# Side-chain swaps in a minibinder against a Kallipyga methyltransferase

The target is methylated-DNA--[protein]-cysteine S-methyltransferase from Kallipyga.

Target sequence: MYHYDSILGRLYIEMSRNTLYSLYWEDHKGFRPPRRSLPIPQTGEGINWVGHWLDVYFSGQPVDLRVLEEVDIHFEPQGTDYQEEVWKLLVNIPYGKIVSYAQLAQAYIQAYGRPTSPRAVGSAVARNPISIFIPCHRVIGADGSLTGYAGGMERKKFLLELEGSFHEG

Starting binder: MELTDKEKIKIVKEEIKKVKKKLRKYFPKYAKEMKKRFSKAKNSEEYVEQIVKLLPLYEKVDKLRKEVKNLKDILEILEEKEKAQ

Computed backbone of the complex, before any changes:
Amino acid sequence: MYHYDSILGRLYIEMSRNTLYSLYWEDHKGFRPPRRSLPIPQTGEGINWVGHWLDVYFSGQPVDLRVLEEVDIHFEPQGTDYQEEVWKLLVNIPYGKIVSYAQLAQAYIQAYGRPTSPRAVGSAVARNPISIFIPCHRVIGADGSLTGYAGGMERKKFLLELEGSFHEG
Amino acid sequence: MELTDKEKIKIVKEEIKKVKKKLRKYFPKYAKEMKKRFSKAKNSEEYVEQIVKLLPLYEKVDKLRKEVKNLKDILEILEEKEKAQ
């Protein structure tokens, strides 16, 4: 388990070689902080790339975190078949764009031909084990509400403002 | 007749190269298609349509990445076995 210290607090990272399994906030709802974690080492592959990409992201640059051509990073989020299907849809929400929970449920029905609801997709979105890279923060309530982010509403607001998709005012 | 460990290593390395070549083809195609589709979409309802249409191309890319990972895992095991001899 590694950690990355951001301006929004600590992120914990579970990664083996070039496979990323989890990236979650220290106060992540439903997770416990690990017994121990190491800072990202300055040498090595895979984990250094994750650290570099987070540096670029938090600098406010519009980066496509799904472009991994040169680093061979694979995301392996683990959940139920349903959860993993929802997370695949999330990956296709680009930087600076947002959708509602109802619209995500609509996308699921169209893509997989099975029934779901905004509440059911919202539950899967909240269980996303790889924050930021799988952009669950880009899903909001139809009324503009920012509830449902496992890292807390203040972090969700910041990430959306960083991406230029939300302005409080 | 079974393949030697050295022959297996050579085959796995060649397969990694083939899969990476496909990934270098399909990933830019996916990235370009995403940019194109979302530059035309005006609102979140139109984004839903684009998310659904991108999914097969994303799954192709994701599958290729999983294949590279699995081949590298096999290669590591074979190389450790070879060095231990």
């Amino acid at each position: 388990m590694y950690h990355y210290d951001s301006i929004l607090g600590r992120l914990y990272i579970e990664m083996s070689r070039n496979t990323l399994y989890s990236l979650y906030w220290e106060d992540h709802k439903g997770f416990r902080p690990p017994r121990r974690s190491l800072p990202i080492p300055q040498t090595g592959e895979g984990i250094n790339w994750v650290g570099h990409w987070l540096d670029v992201y938090f600098s406010g640059q519009p980066v496509d975190l799904r472009v991994l051509e040169e680093v061979d990073i694979h995301f392996e989020p683990q959940g139920t078949d349903y959860q993993e299907e929802v997370w695949k849809l999330l990956v296709n929400i680009p930087y600076g764009k947002i959708v509602s929970y109802a619209q995500l449920a609509q996308a699921y029905i169209q893509a997989y031909g099975r029934p779901t609801s905004p509440r059911a997709v919202g539950s899967a979105v909240a269980r996303n084990p790889i924050s930021i890279f799988i952009p669950c923060h880009r899903v909001i309530g139809a009324d503009g509400s920012l509830t449902g982010y496992a890292g807390g509403m203040e972090r969700k607001k910041f990430l959306l403002e960083l991406e230029g998709s939300f302005h409080e005012g | 007749m079974e393949l030697t460990d050295k022959e297996k290593i050579k085959i796995v390395k060649e397969e990694i190269k083939k899969v990476k070549k496909k990934l270098r083809k399909y990933f830019p195609k996916y990235a370009k298609e995403m940019k194109k589709r979302f530059s035309k979409a005006k609102n979140s309802e139109e984004y839903v349509e684009q998310i659904v249409k991108l999914l097969p191309l994303y799954e192709k890319v994701d599958k290729l990445r999983k294949e590279v990972k699995n081949l590298k895992d096999i290669l590591e095991i074979l190389e450790e076995k070879e060095k231990a001899q």

Every structure here, and every verdict on whether a swap strengthens, weakens or maintains binding, is computed rather than measured.

## Y47Q

Tyr47, on the binder's second helix, rests against the target's Lys97 and Val99. What happens when glutamine replaces it?

Prediction: The candidate comes out ahead, and Y47Q enters the working design. Gln47 trades that packing for a hydrogen bond to target Gln103, while binder Leu54 gains contact with target Asn92. An amide partner probably suits Gln103, though nearby repacking may contribute.

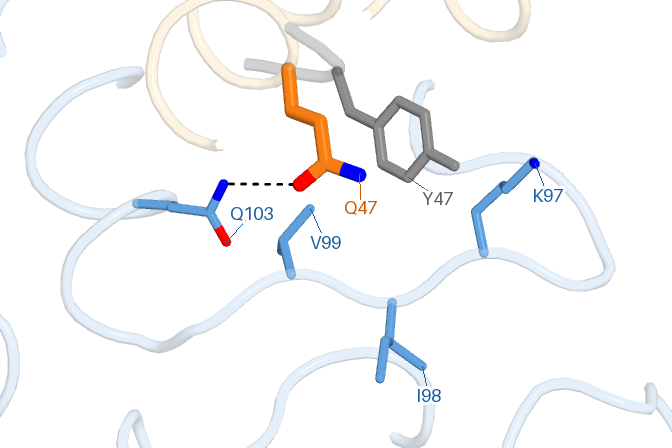
Y47Q, with the old side chain gray, the new one orange, and target residues including Lys97, Val99 and Gln103 blue. In every panel, a dashed line is a polar contact in that particular model; the text counts only contacts that most of the models share.

## R65E

Binder Arg65, on helix 2, hydrogen-bonds to the target backbone at Leu68, Glu70 and Ile73. What does reversing its charge do?

Prediction: Modelled affinity falls, so arginine stays. Glu65 forms a salt bridge with target Arg66 and touches His74, but its negative charge may sit poorly near backbone carbonyl oxygens.

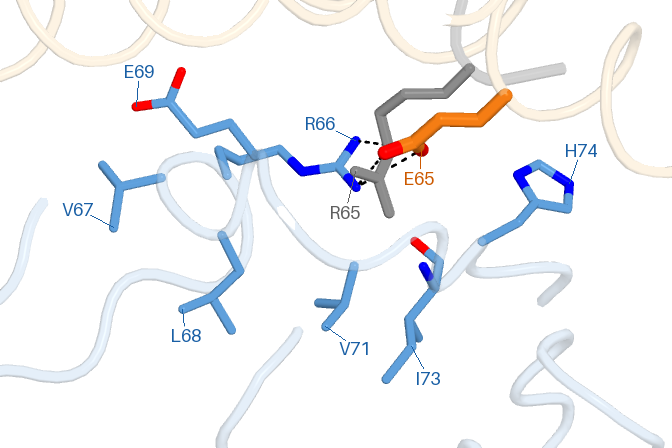
R65E beside target Arg66, Leu68, Ile73 and His74.

## F27L

On the binder's first helix, Phe27 lies against target Leu65, Leu68 and Glu69. How does leucine compare?

Prediction: The two finish about level, and the swap is set aside. Leu27 touches target Leu65, Arg66 and Glu69, suggesting that a smaller hydrophobic group can serve this patch.

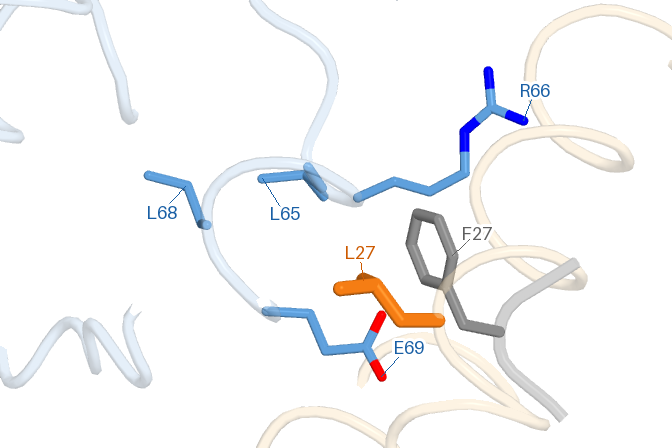
F27L with target Leu65, Arg66, Leu68 and Glu69.

## A31M

Binder Ala31, on helix 1, contacts target Leu65. What comes of lengthening it to methionine?

Prediction: Computed affinity hardly moves, and alanine remains. Met31 only grazes that leucine, so the added length apparently finds little to grip.

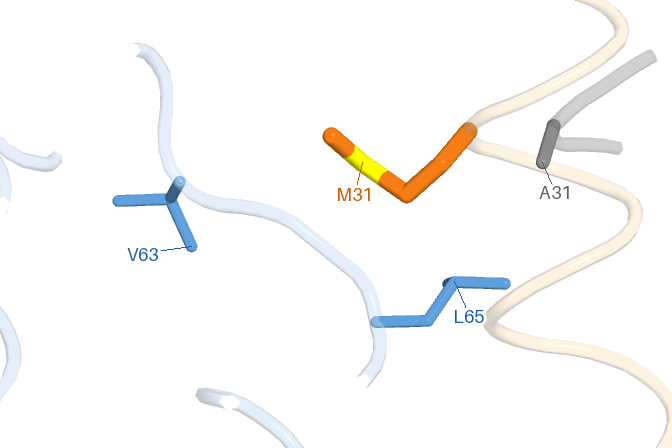
A31M near target Val63 and Leu65.

## K69G

Lys69, on binder helix 2, leans on target Thr19 and His74. What if glycine removes the side chain altogether?

Prediction: This candidate comes out behind the working design and is dropped. Gly69 merely brushes target Asn18. Lost packing could be responsible, as could glycine's tendency to loosen helices.

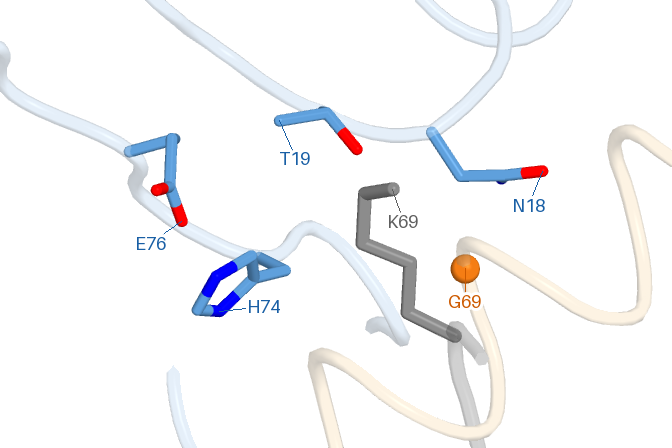
K69G with target Asn18, Thr19 and His74.

## A31I

Binder Ala31 meets target Leu65 with just a methyl group for a side chain. How does branched isoleucine fare?

Prediction: Expected affinity is about the same, so the swap is left out. Ile31 keeps the contact, while binder Arg65 loses its hold on target Leu68. Neither larger residue suggests a reward for bulk here.

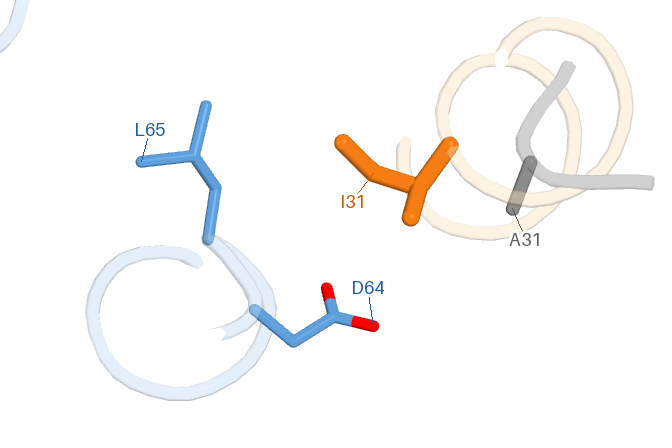
A31I beside target Asp64 and Leu65.

## R65A

Alanine cannot make the side-chain hydrogen bonds that binder Arg65 offers the target backbone. Where does this swap land?

Prediction: It roughly ties with the working design, which keeps arginine. Ala65 touches target His74. Those hydrogen bonds appear dispensable, so glutamate's penalty more likely comes from the acid it introduces.

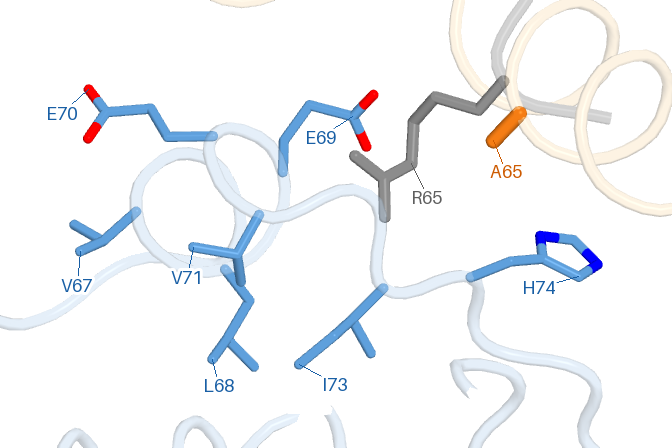
R65A with target Leu68, Glu70, Ile73 and His74.

## K35E

Binder Lys35, on helix 1, makes only glancing contact with target Leu65. Does switching to a negative charge matter?

Prediction: Modelled affinity holds steady, and lysine stays. Glu35 has no lasting contact with the target, so the position is probably too peripheral for its charge to count.

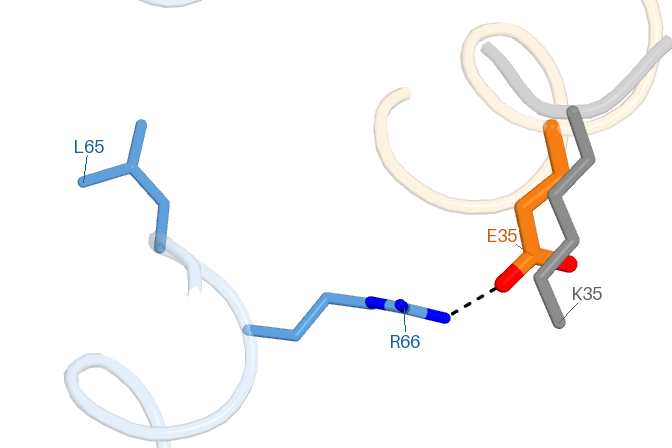
K35E near target Leu65 and Arg66.

## E76L

The binder's Glu76, on helix 2, lies against target Arg17 and forms a salt bridge with it. What follows from an uncharged leucine?

Prediction: Little changes in computed affinity, and glutamate is retained. Leu76 still contacts that arginine, so nonpolar packing may compensate for the bridge, or the bridge may contribute little.

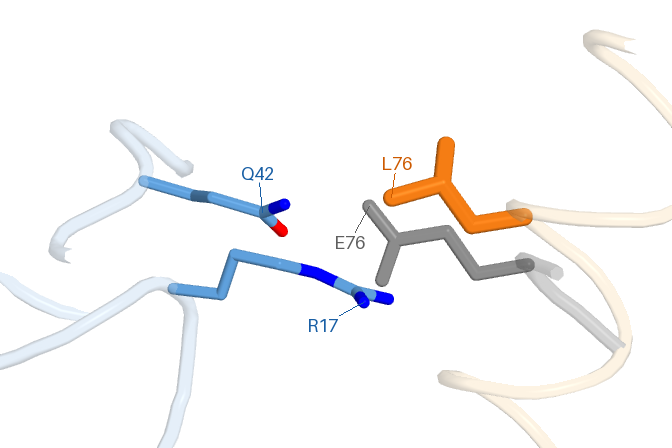
E76L with target Arg17 and Gln42.

## K69L

Binder Lys69 reaches target Thr19 and His74 with a long, charged side chain. How does shorter, hydrophobic leucine do?

Prediction: Expected affinity is lower, and the swap is discarded. Leu69 contacts target Asn18, Asp72 and His74 but, like glycine, loses Thr19. Since leucine suits helices, the two results together point toward lysine's reach or charge.

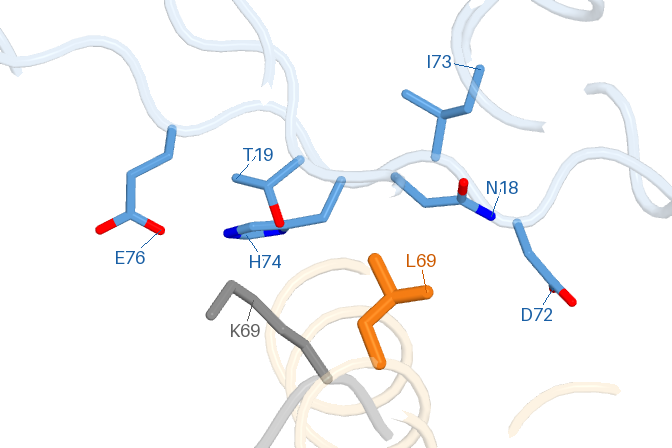
K69L among target Asn18, Thr19, Asp72 and His74.

## L23K

Leu23, on binder helix 1, sits against target Val71. What does lysine bring to this spot?

Prediction: The candidate comes out behind, so leucine stays. Lys23 forms salt bridges with target Glu69 and Asp72 but gives up Val71. The new pairs may not repay the lost hydrophobic contact and the cost of stripping water from a charge.

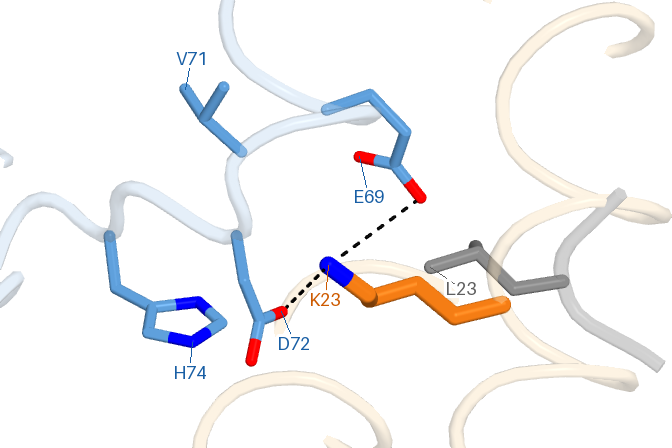
L23K with target Glu69, Val71 and Asp72.

## F38L

Binder Phe38, on helix 1, presses against target Pro94 and Lys97. What is the effect of trading its ring for leucine?

Prediction: Modelled affinity is essentially unchanged, and the swap is not adopted. Leu38 keeps Pro94 and loses Lys97. Binder Ile51 and Tyr58 gain contacts with target Asn92, perhaps offsetting that loss.

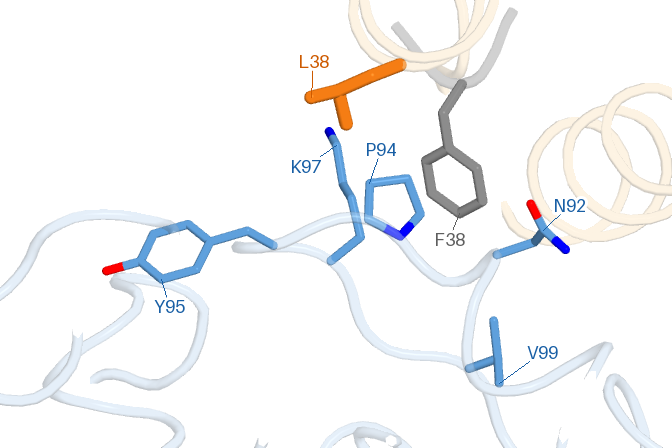
F38L beside target Asn92, Pro94 and Lys97.

## F38W

Tryptophan has a larger ring system than the one binder Phe38 lays on target Pro94 and Lys97. How does it compare?

Prediction: Computed affinity rises, and F38W joins Y47Q in the working design. Trp38 keeps both contacts and adds a hydrogen bond to the backbone of target Asn92. Its ring NH, which phenylalanine and leucine lack, plausibly explains the gain. Salt bridges also appear elsewhere, from binder Lys69 to target Glu76 and from binder Asp73 to target Arg17.

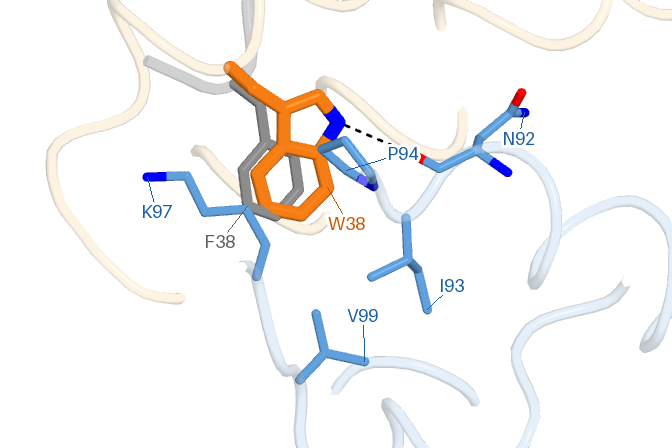
F38W with target Asn92, Pro94 and Lys97.

## Y30K

Binder Tyr30, on helix 1, hydrogen-bonds to target Asn92. What happens with lysine, a different hydrogen-bond donor?

Prediction: Against the updated working design, expected affinity falls, so tyrosine remains. Lys30 only skims target Val91 and Asn92, and the bond is gone. The rigid ring probably positions its polar group better than a flexible chain can.

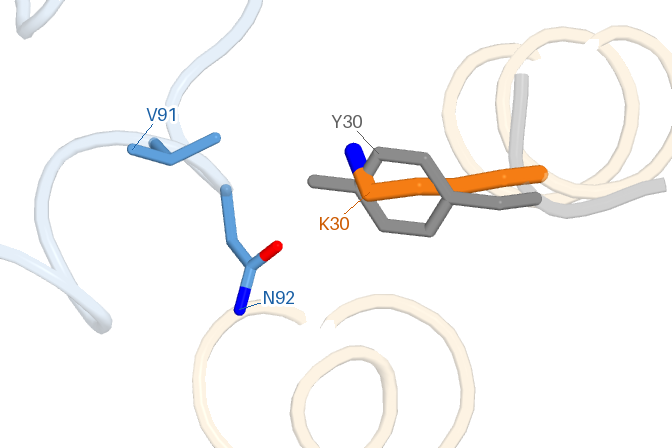
Y30K near target Val91 and Asn92.

## V52Y

Val52, on binder helix 2, nestles against target Ala107, Gln110 and Ala111. What does a much larger tyrosine do?

Prediction: Neither version pulls ahead, and valine is kept. Tyr52 touches the same residues, suggesting a surface open enough to accept a ring without rewarding it.

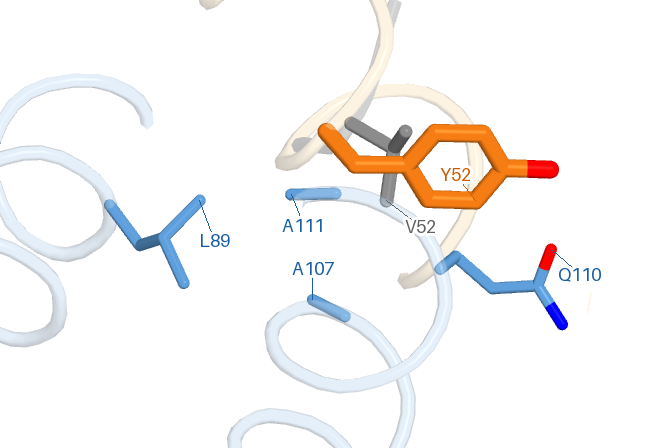
V52Y with target Ala107, Gln110 and Ala111.

## Y47Q+F38W

The best design overall carries Y47Q+F38W. It comes out far ahead of the starting binder in the prediction, and its interface is modelled with confidence.

Final sequence: MELTDKEKIKIVKEEIKKVKKKLRKYFPKYAKEMKKRWSKAKNSEEQVEQIVKLLPLYEKVDKLRKEVKNLKDILEILEEKEKAQ

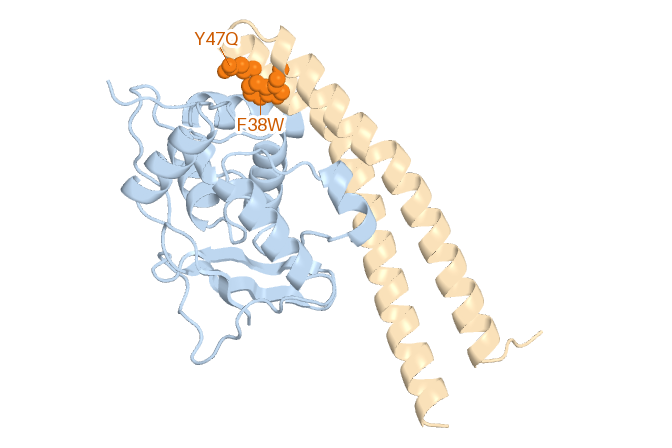
The whole complex, with the target pale blue, the binder pale orange and the Y47Q+F38W side chains as orange spheres.

What, then, does this target want from a binder? The predictions favor well-placed hydrogen bonds: glutamine at binder position 47 for target Gln103, and tryptophan at 38 and tyrosine at 30 for target Asn92. They also favor hydrophobic leucine at 23 and long, positive lysine at 69, near target Thr19, His74 and Glu76. Binder Val48, Ile51, Leu55 and Tyr58 supply further packing, though no swap tests them.

Binder positions 27, 31, 35, 52 and 76 tolerate the swaps tried, without predicted gain. The models argue against glutamate at 65, lysine at 23 or 30, and glycine or leucine at 69. A new salt bridge alone is a poor guide, since R65E and L23K both add such pairing and both lower predicted affinity.